# A nanobody strand on the fimbrial protein PrsF

The starting design was a 125-residue nanobody that laid an extended segment between two strands of its target, the minor fimbrial protein PrsF of Escherichia coli. All structures here were computer models, and the effects on binding were predicted from them rather than measured.

Target sequence: ADVQINIRGNVYIPPCTINNGQNIVVDFGNINPEHVDNSRGEVTKNISISCPYKSGSLWIKVTGNTMGVGQNNVLATNITHFGIALYQGKGMSTPLTLGNGSGNGYRVTAGLDTARSTFTFTSVPFRNGSGILNGGDFRTTASMSMIYN

Starting binder: QVQLVESGGGLVQPGGSLRLSCAASGFTFSKYRMNWVRQPPGKGLEWVSDISKDGSKTTYADSVEGRFTIIRDNDKKMVYLQMTSLKTEDTAVYYCARGDGGKNYVIFIIGSGYEGQGTQVTVSS

This is the structural model for those sequences.
Amino acid sequence: ADVQINIRGNVYIPPCTINNGQNIVVDFGNINPEHVDNSRGEVTKNISISCPYKSGSLWIKVTGNTMGVGQNNVLATNITHFGIALYQGKGMSTPLTLGNGSGNGYRVTAGLDTARSTFTFTSVPFRNGSGILNGGDFRTTASMSMIYN
Amino acid sequence: QVQLVESGGGLVQPGGSLRLSCAASGFTFSKYRMNWVRQPPGKGLEWVSDISKDGSKTTYADSVEGRFTIIRDNDKKMVYLQMTSLKTEDTAVYYCARGDGGKNYVIFIIGSGYEGQGTQVTVSS
């Protein structure tokens, strides 16, 4: 006798686990924003990723309070005209564009090491134009997620 | 493993007050600055406040200065955010976040993170 089985569900692509689920803190030490030249003081992080599904391209979504200038890769800080520019991989060759994009952020084109299951990105102190930079300490935040799609 | 458990959120009318709590474990609490950040509905994360390791220095985003107070208790491993004169713009999920020992940093909150689930604050008439 035939038995008909109906199976229903949603197709769900789980996001990657970044840095073992722990937030990433990028510390710039004692950098005076008045000495910022958009290159000096870069900090590179190599972080673990674990992606239960790996088909298609890897996408990264970084969202937060953006400066809304230039390369669309600069997080605003509490200091006017001063932000933190983000790049995929080491160095400053590949901007890490901020925002939702089409929903999953933007495609990862640098910094992925599939053999080691890591992602590398670079954060750089950034001065917008010739605006006055107040001295003092800076902080900012962003959310980060990754998914294959 | 770092764990941060936020609580104390709820529904409150404009002009009201609310106190958020954050219980910390899995690290030497007194060695780190602690932060509050928030995510308004449909918007990106926004830094709110931080407090130095010994509690002696506090800083605030312009949007909350004068209305919010960050406090820590190193003996109980707790961070608090006392919120007063609440506005509808303060509606958000609030997260506490461990900073660094230093002063100049970016905190990336991991979307599926294990460090905390946040607590919802809704300011609505």

Numbering runs sequentially along each chain and follows no antibody scheme. Binder residues 104 to 111 formed backbone hydrogen bonds with target Asn23 to Phe28 on one side and Phe138 to Met144 on the other. The binder's Val106, Phe108 and Ile110 faced mostly nonpolar target side chains, while its Arg33, Trp47, Asp50 and Thr59 gathered around target Arg139. Each mutant was compared with its parent, the best design up to that point.

## The paired strand and its flanks

With D50W+G111I, binding was predicted to be far poorer. In the parent, binder Asp50 formed a salt bridge with target Arg139, and binder Gly111 paired with the backbone of target Met144. The mutant could not be placed reliably on the target. Lost charge pairing or crowding at the strand's end may have been responsible.

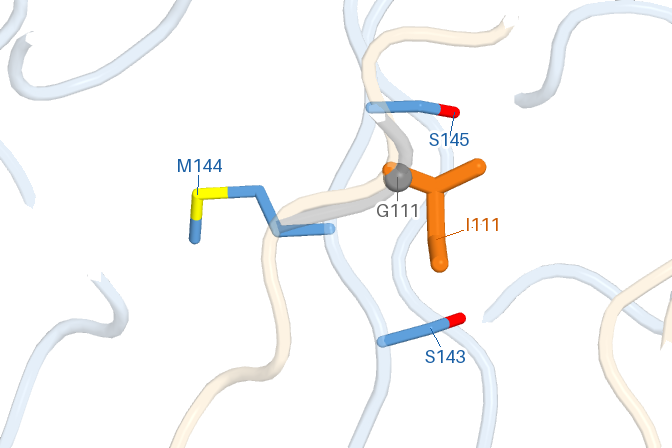
G111I is shown near target Ser143, Met144 and Ser145, with the old side chain gray, the new one orange and target residues blue. In every panel, a dashed line is a polar contact in that particular model; the text goes by what most predictions agree on, which may be fewer bonds.

When N104V+F108E was modeled, the complex was strongly destabilized. Binder Asn104 had hydrogen-bonded to the backbone of target Gly29 and Phe138, and binder Phe108 had lain in a hydrophobic pocket that included target Ile24, Leu75 and Phe121. No dependable pose emerged. Valine's side chain cannot form hydrogen bonds and glutamate is costly to bury, so either replacement could have hurt.

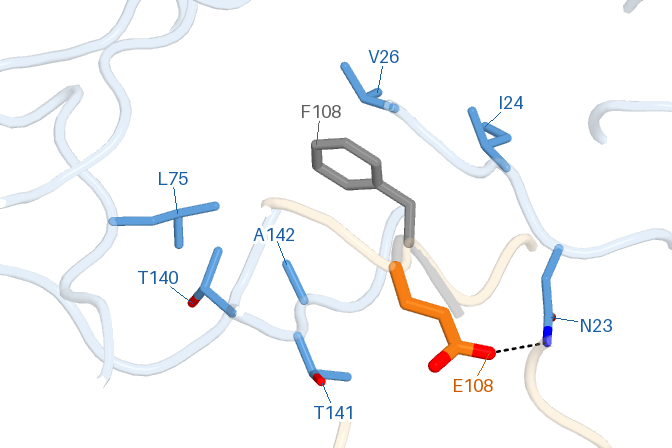
F108E is shown with target residues including Ile24, Val26, Leu75 and Ala142.

Predicted binding dropped with D50L+F108M. Binder Leu50 gave up the salt bridge to target Arg139 and found no lasting partner. Binder Met108 still reached target Ile24, Leu86 and Ala142, but lacked the ring's contacts with Val26, Leu75, Phe121 and Met144. Methionine seemed to fill the pocket less completely, although its cost could not be separated from that of Leu50.

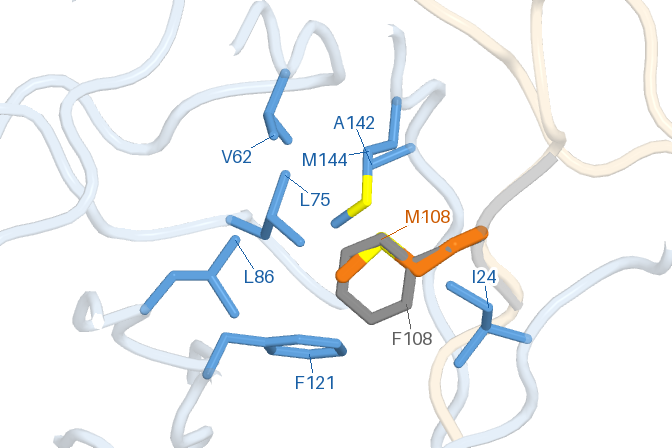
F108M is shown among target Ile24, Val62, Leu75, Leu86, Phe121, Ala142 and Met144.

If I109A was made, binding was expected to be much poorer. At binder position 109, both residues paired with the backbone of target Ala142 and Met144, so the direct contacts did not explain the loss. Elsewhere, binder Val37 and Leu45 came away from target Thr141 and Ala142. The larger side chain may have helped seat the nanobody's body against the target.

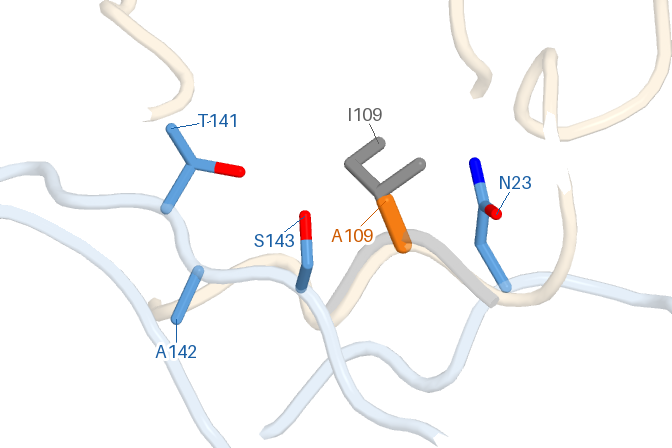
I109A is shown beside target Asn23, Thr141, Ala142 and Ser143.

Modeling I107M gave a less stable complex. Binder Met107 kept the backbone pairing with target Thr140 and Ala142 and added packing against Asn23 and Val25, but lost a backbone hydrogen bond to target Thr141. Binder Val37 and Leu45 again lost contacts. Isoleucine, whose branching favors an extended strand, perhaps held a geometry that mattered more than the added packing.

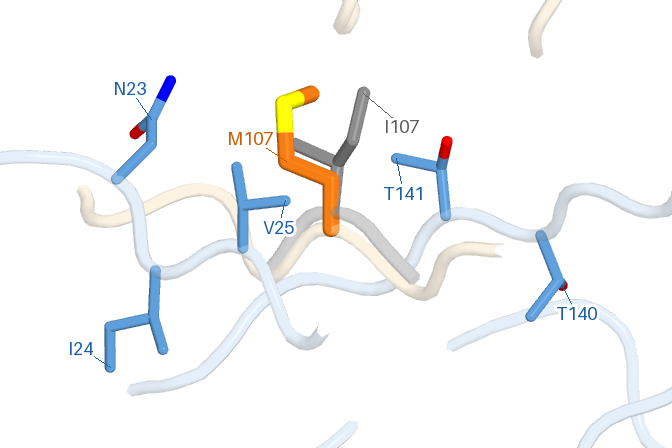
I107M is shown with target Asn23, Ile24, Val25, Thr140 and Thr141.

Computed binding fell with I109G+I110G. Binder Gly109 preserved the backbone pairing, whereas Gly110 lost isoleucine's packing against target Ile18 and Ile24 and only grazed Asn23 and Met144. Less nonpolar surface and a floppier strand were plausible causes. The contacts left unexplained why this mutant suffered less than I109A.

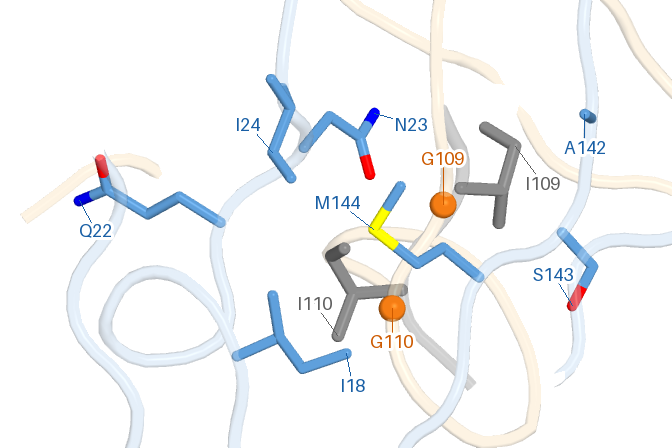
I109G+I110G is shown with target residues including Ile18, Asn23, Ile24 and Met144.

With G101D+I109M, binding was predicted to be slightly better, and this mutant replaced the starting design as the parent. Binder position 101 had no persistent target contact before or after, and Met109 kept the backbone bonds to target Ala142 and Met144. A few contacts disappeared, including the hydrogen bond from binder Thr59 to target Arg139. Nothing in the contacts explained the gain or assigned it to either replacement.

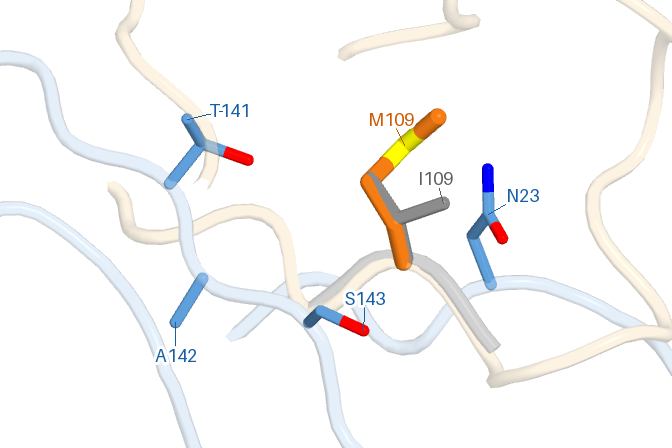
I109M is shown beside target Asn23, Thr141, Ala142 and Ser143.

## Along the target from Ile18 to Asp27

When D100T+I110L was modeled, the complex was essentially unaffected, and the parent was retained. Binder Asp100 had lain close to the like charge of target Asp27, whereas Thr100 hydrogen-bonded to it. Binder Leu110 kept contact with target Ile18 and Asn23 but exchanged Ile24 for Gln22 and Met144. The replacements may both have been neutral, or may have offset each other.

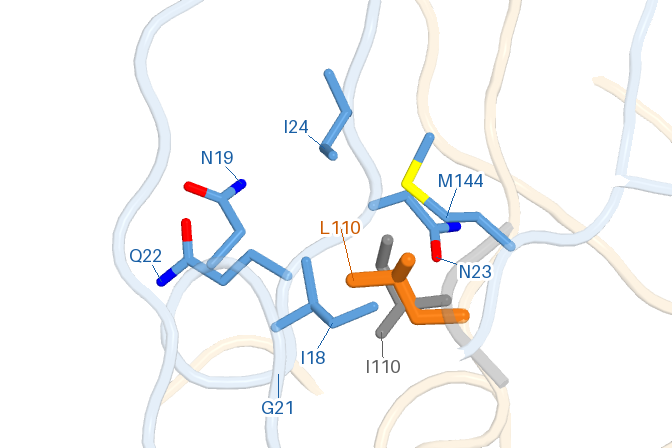
I110L is shown with target residues including Ile18, Gln22, Asn23, Ile24 and Met144.

Predicted binding declined with I110M. Binder Met110 still lay against target Ile18 and Ile24, but traded packing against Asn23 for Met144. So modest a shift did not clearly explain the result. Methionine's flexible side chain may have cost more to immobilize than the compact, branched isoleucine.

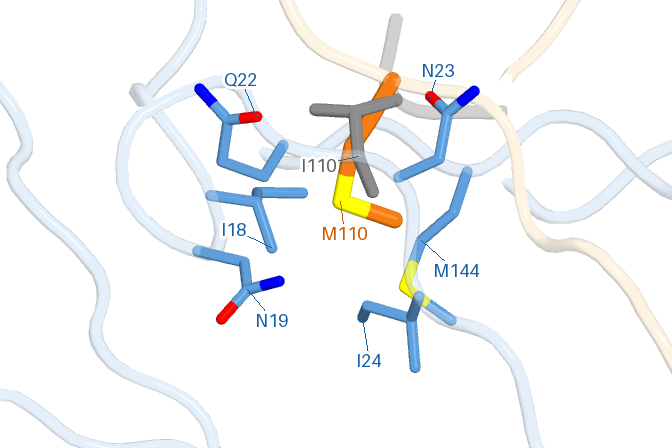
I110M is shown with target residues including Ile18, Asn23, Ile24 and Met144.

If M34N+D100S was made, binding was expected to be better, and both replacements were carried forward. Binder Ser100 hydrogen-bonded to target Asp27 where aspartate had presented a like charge, although binder Asp101 now lay near that carboxylate. Binder position 34 had no regular target contact in either form. Relief of repulsion at position 100 was plausible but unproven: Asn34 could have acted indirectly, and Thr100 had made a similar bond in a mutant with no net gain.

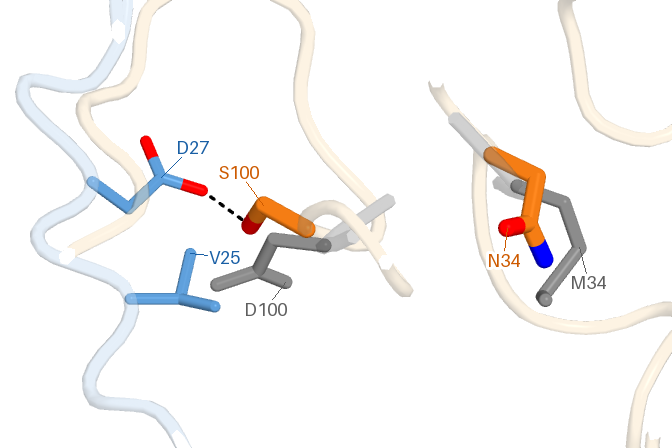
M34N+D100S is shown with target Val25 and Asp27.

## The Arg139 side and the end of the strand

In the model of K57S, the complex was about as stable as before, and the replacement was not kept. Neither lysine nor serine at binder position 57, in CDR2, engaged the target consistently, which probably explained the indifference.

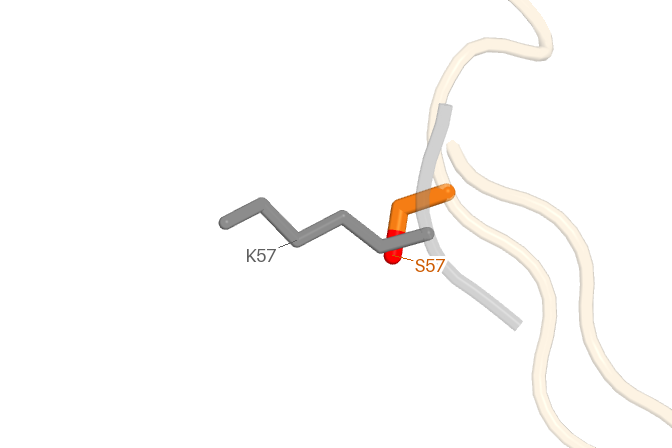
K57S is shown with no target residue near enough to be drawn.

Computed binding fell sharply with M109A+I110G. Binder Ala109 retained its backbone bonds, but Gly110 surrendered packing that had spanned target Ile18, Gly21 to Ile24, and Met144, along with a backbone hydrogen bond to Asn23. Because alanine alone at binder position 109 had already been very costly, the loss could not be laid on glycine alone.

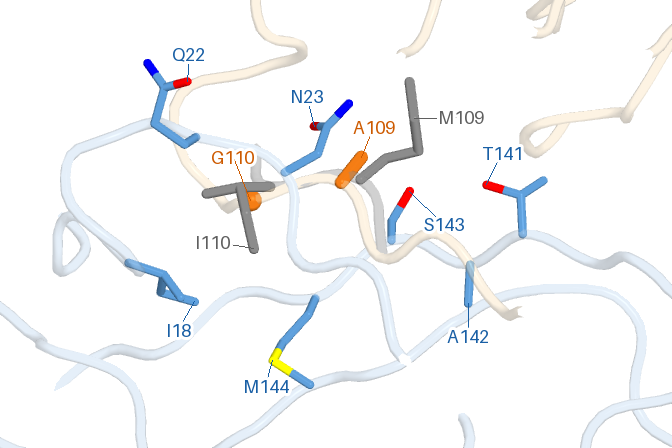
M109A+I110G is shown with target residues including Ile18, Asn23, Ala142 and Met144.

With T59A+G99F, binding was predicted to be far poorer. Binder Ala59 lacked the hydroxyl with which Thr59, in this parent, again bonded to target Arg139. Binder Phe99, like the glycine before it, merely brushed target Val25, while neighboring Ser100 lost its hold on target Asp27. Since an earlier mutant had improved without the Thr59 bond, distortion by Phe99 may have contributed, but neither replacement was tested alone.

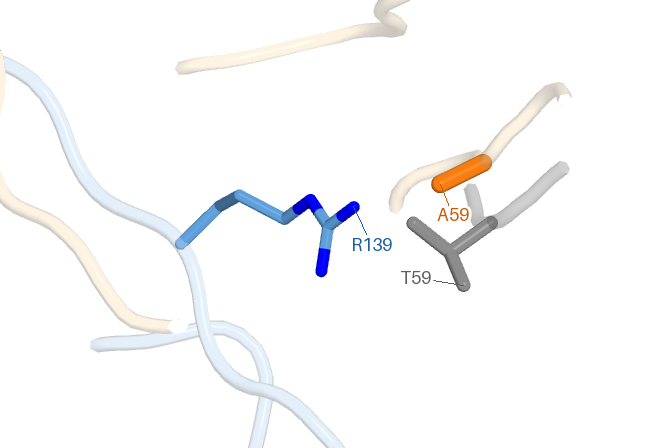
T59A is shown beside target Arg139.

When R33D was modeled, the complex was destabilized. This happened even though binder Asp33 turned a like-charge encounter with target Arg139 into a salt bridge, and binder Lys57 gained another with target Asp137. Meanwhile, binder Tyr105 lost its backbone pairing with target Phe138 and Thr140. The new charge pairs may have drawn the nanobody into a position that suited the strand less well.

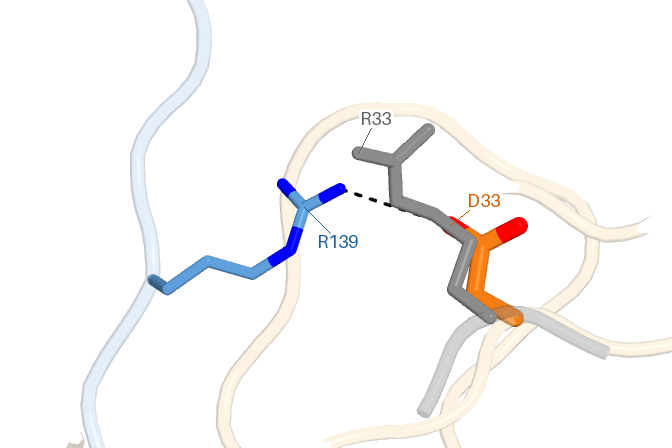
R33D is shown beside target Arg139.

## The rim near Ser143 and Asp137

Predicted binding rose slightly with S112L, and this mutant became the parent. Binder Ser112 had made no sustained target contact, and Leu112 only skimmed target Ser143, while binder Leu45 gained packing against target Thr141. The small benefit may therefore have been indirect, arising from how the nanobody's body settled.

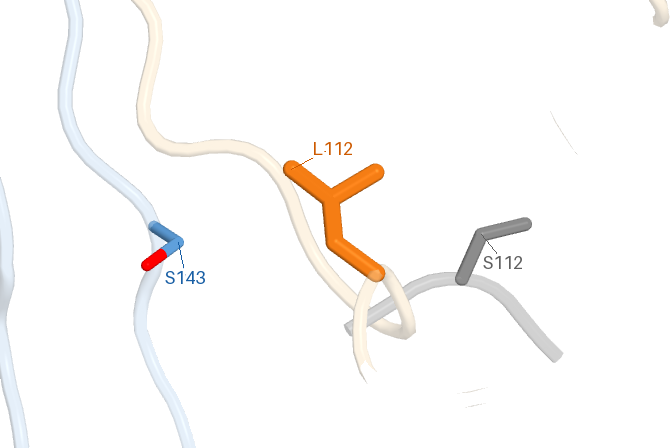
S112L is shown near target Ser143, with the old binder laid onto the new pose.

If D101H+K103H was made, binding was expected to be poorer. Binder His101 removed a like charge near target Asp27, and binder His103 kept lysine's contacts while adding a hydrogen bond to target Asp137. However, binder Leu45 parted from target Thr141 and Ala142, and binder Val106 from target Phe28. The lost packing apparently outweighed the polar gains, though the share of each histidine remained unknown.

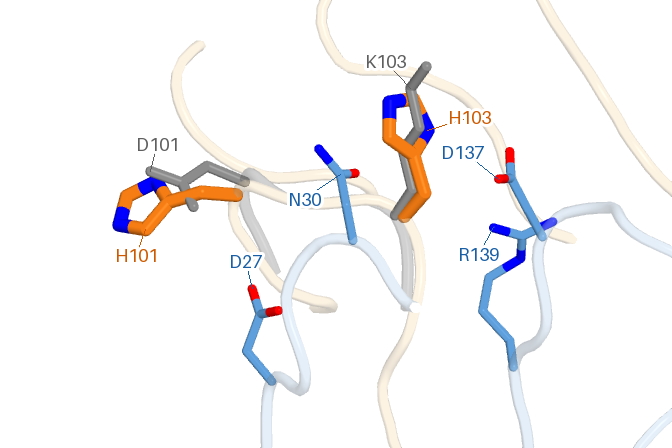
D101H+K103H is shown with target Asp27, Asn30, Asp137 and Arg139.

## The interface as a whole

The best design carried M34N+D100S+G101D+I109M+S112L. It was predicted to bind far better than the starting design, and its interface was modeled with confidence.

Final binder: QVQLVESGGGLVQPGGSLRLSCAASGFTFSKYRNNWVRQPPGKGLEWVSDISKDGSKTTYADSVEGRFTIIRDNDKKMVYLQMTSLKTEDTAVYYCARGSDGKNYVIFMIGLGYEGQGTQVTVSS

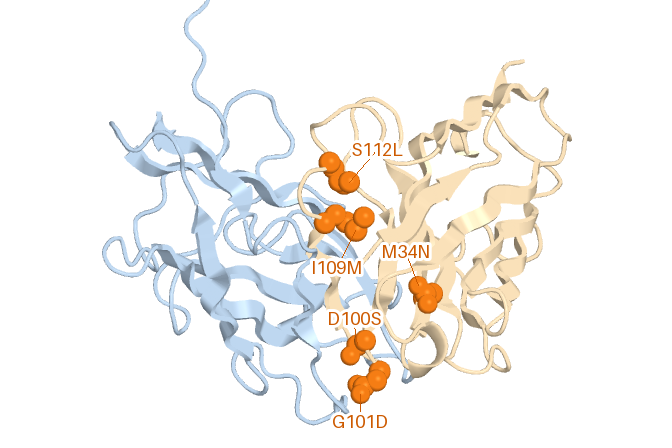
The final complex is shown with the target pale blue, the binder pale orange and the side chains that differ from the start as orange spheres.

The predictions favored a binder strand paired with PrsF along both edges, with Asn104 bonding to the target backbone and Val106, Phe108 and Ile110 supplying nonpolar packing. The best designs kept an aromatic ring at binder position 108, isoleucine at 107, a large nonpolar residue (isoleucine or methionine) at 109, and a branched one at 110. Around the strand, they held binder Asp50 and Thr59 against target Arg139 and offered target Asp27 a small hydroxyl side chain from binder position 100. Those polar preferences, like that for the ring, rested on paired replacements. Leucine at binder position 112 added a little.

The predictions disfavored mutants that put charge in the hydrophobic pocket, shrank binder residues 109 and 110, placed methionine at 107 or 110, or added bulk at Gly99 or Gly111. New salt bridges and hydrogen bonds brought no predicted benefit when they came at the expense of strand pairing or nonpolar packing.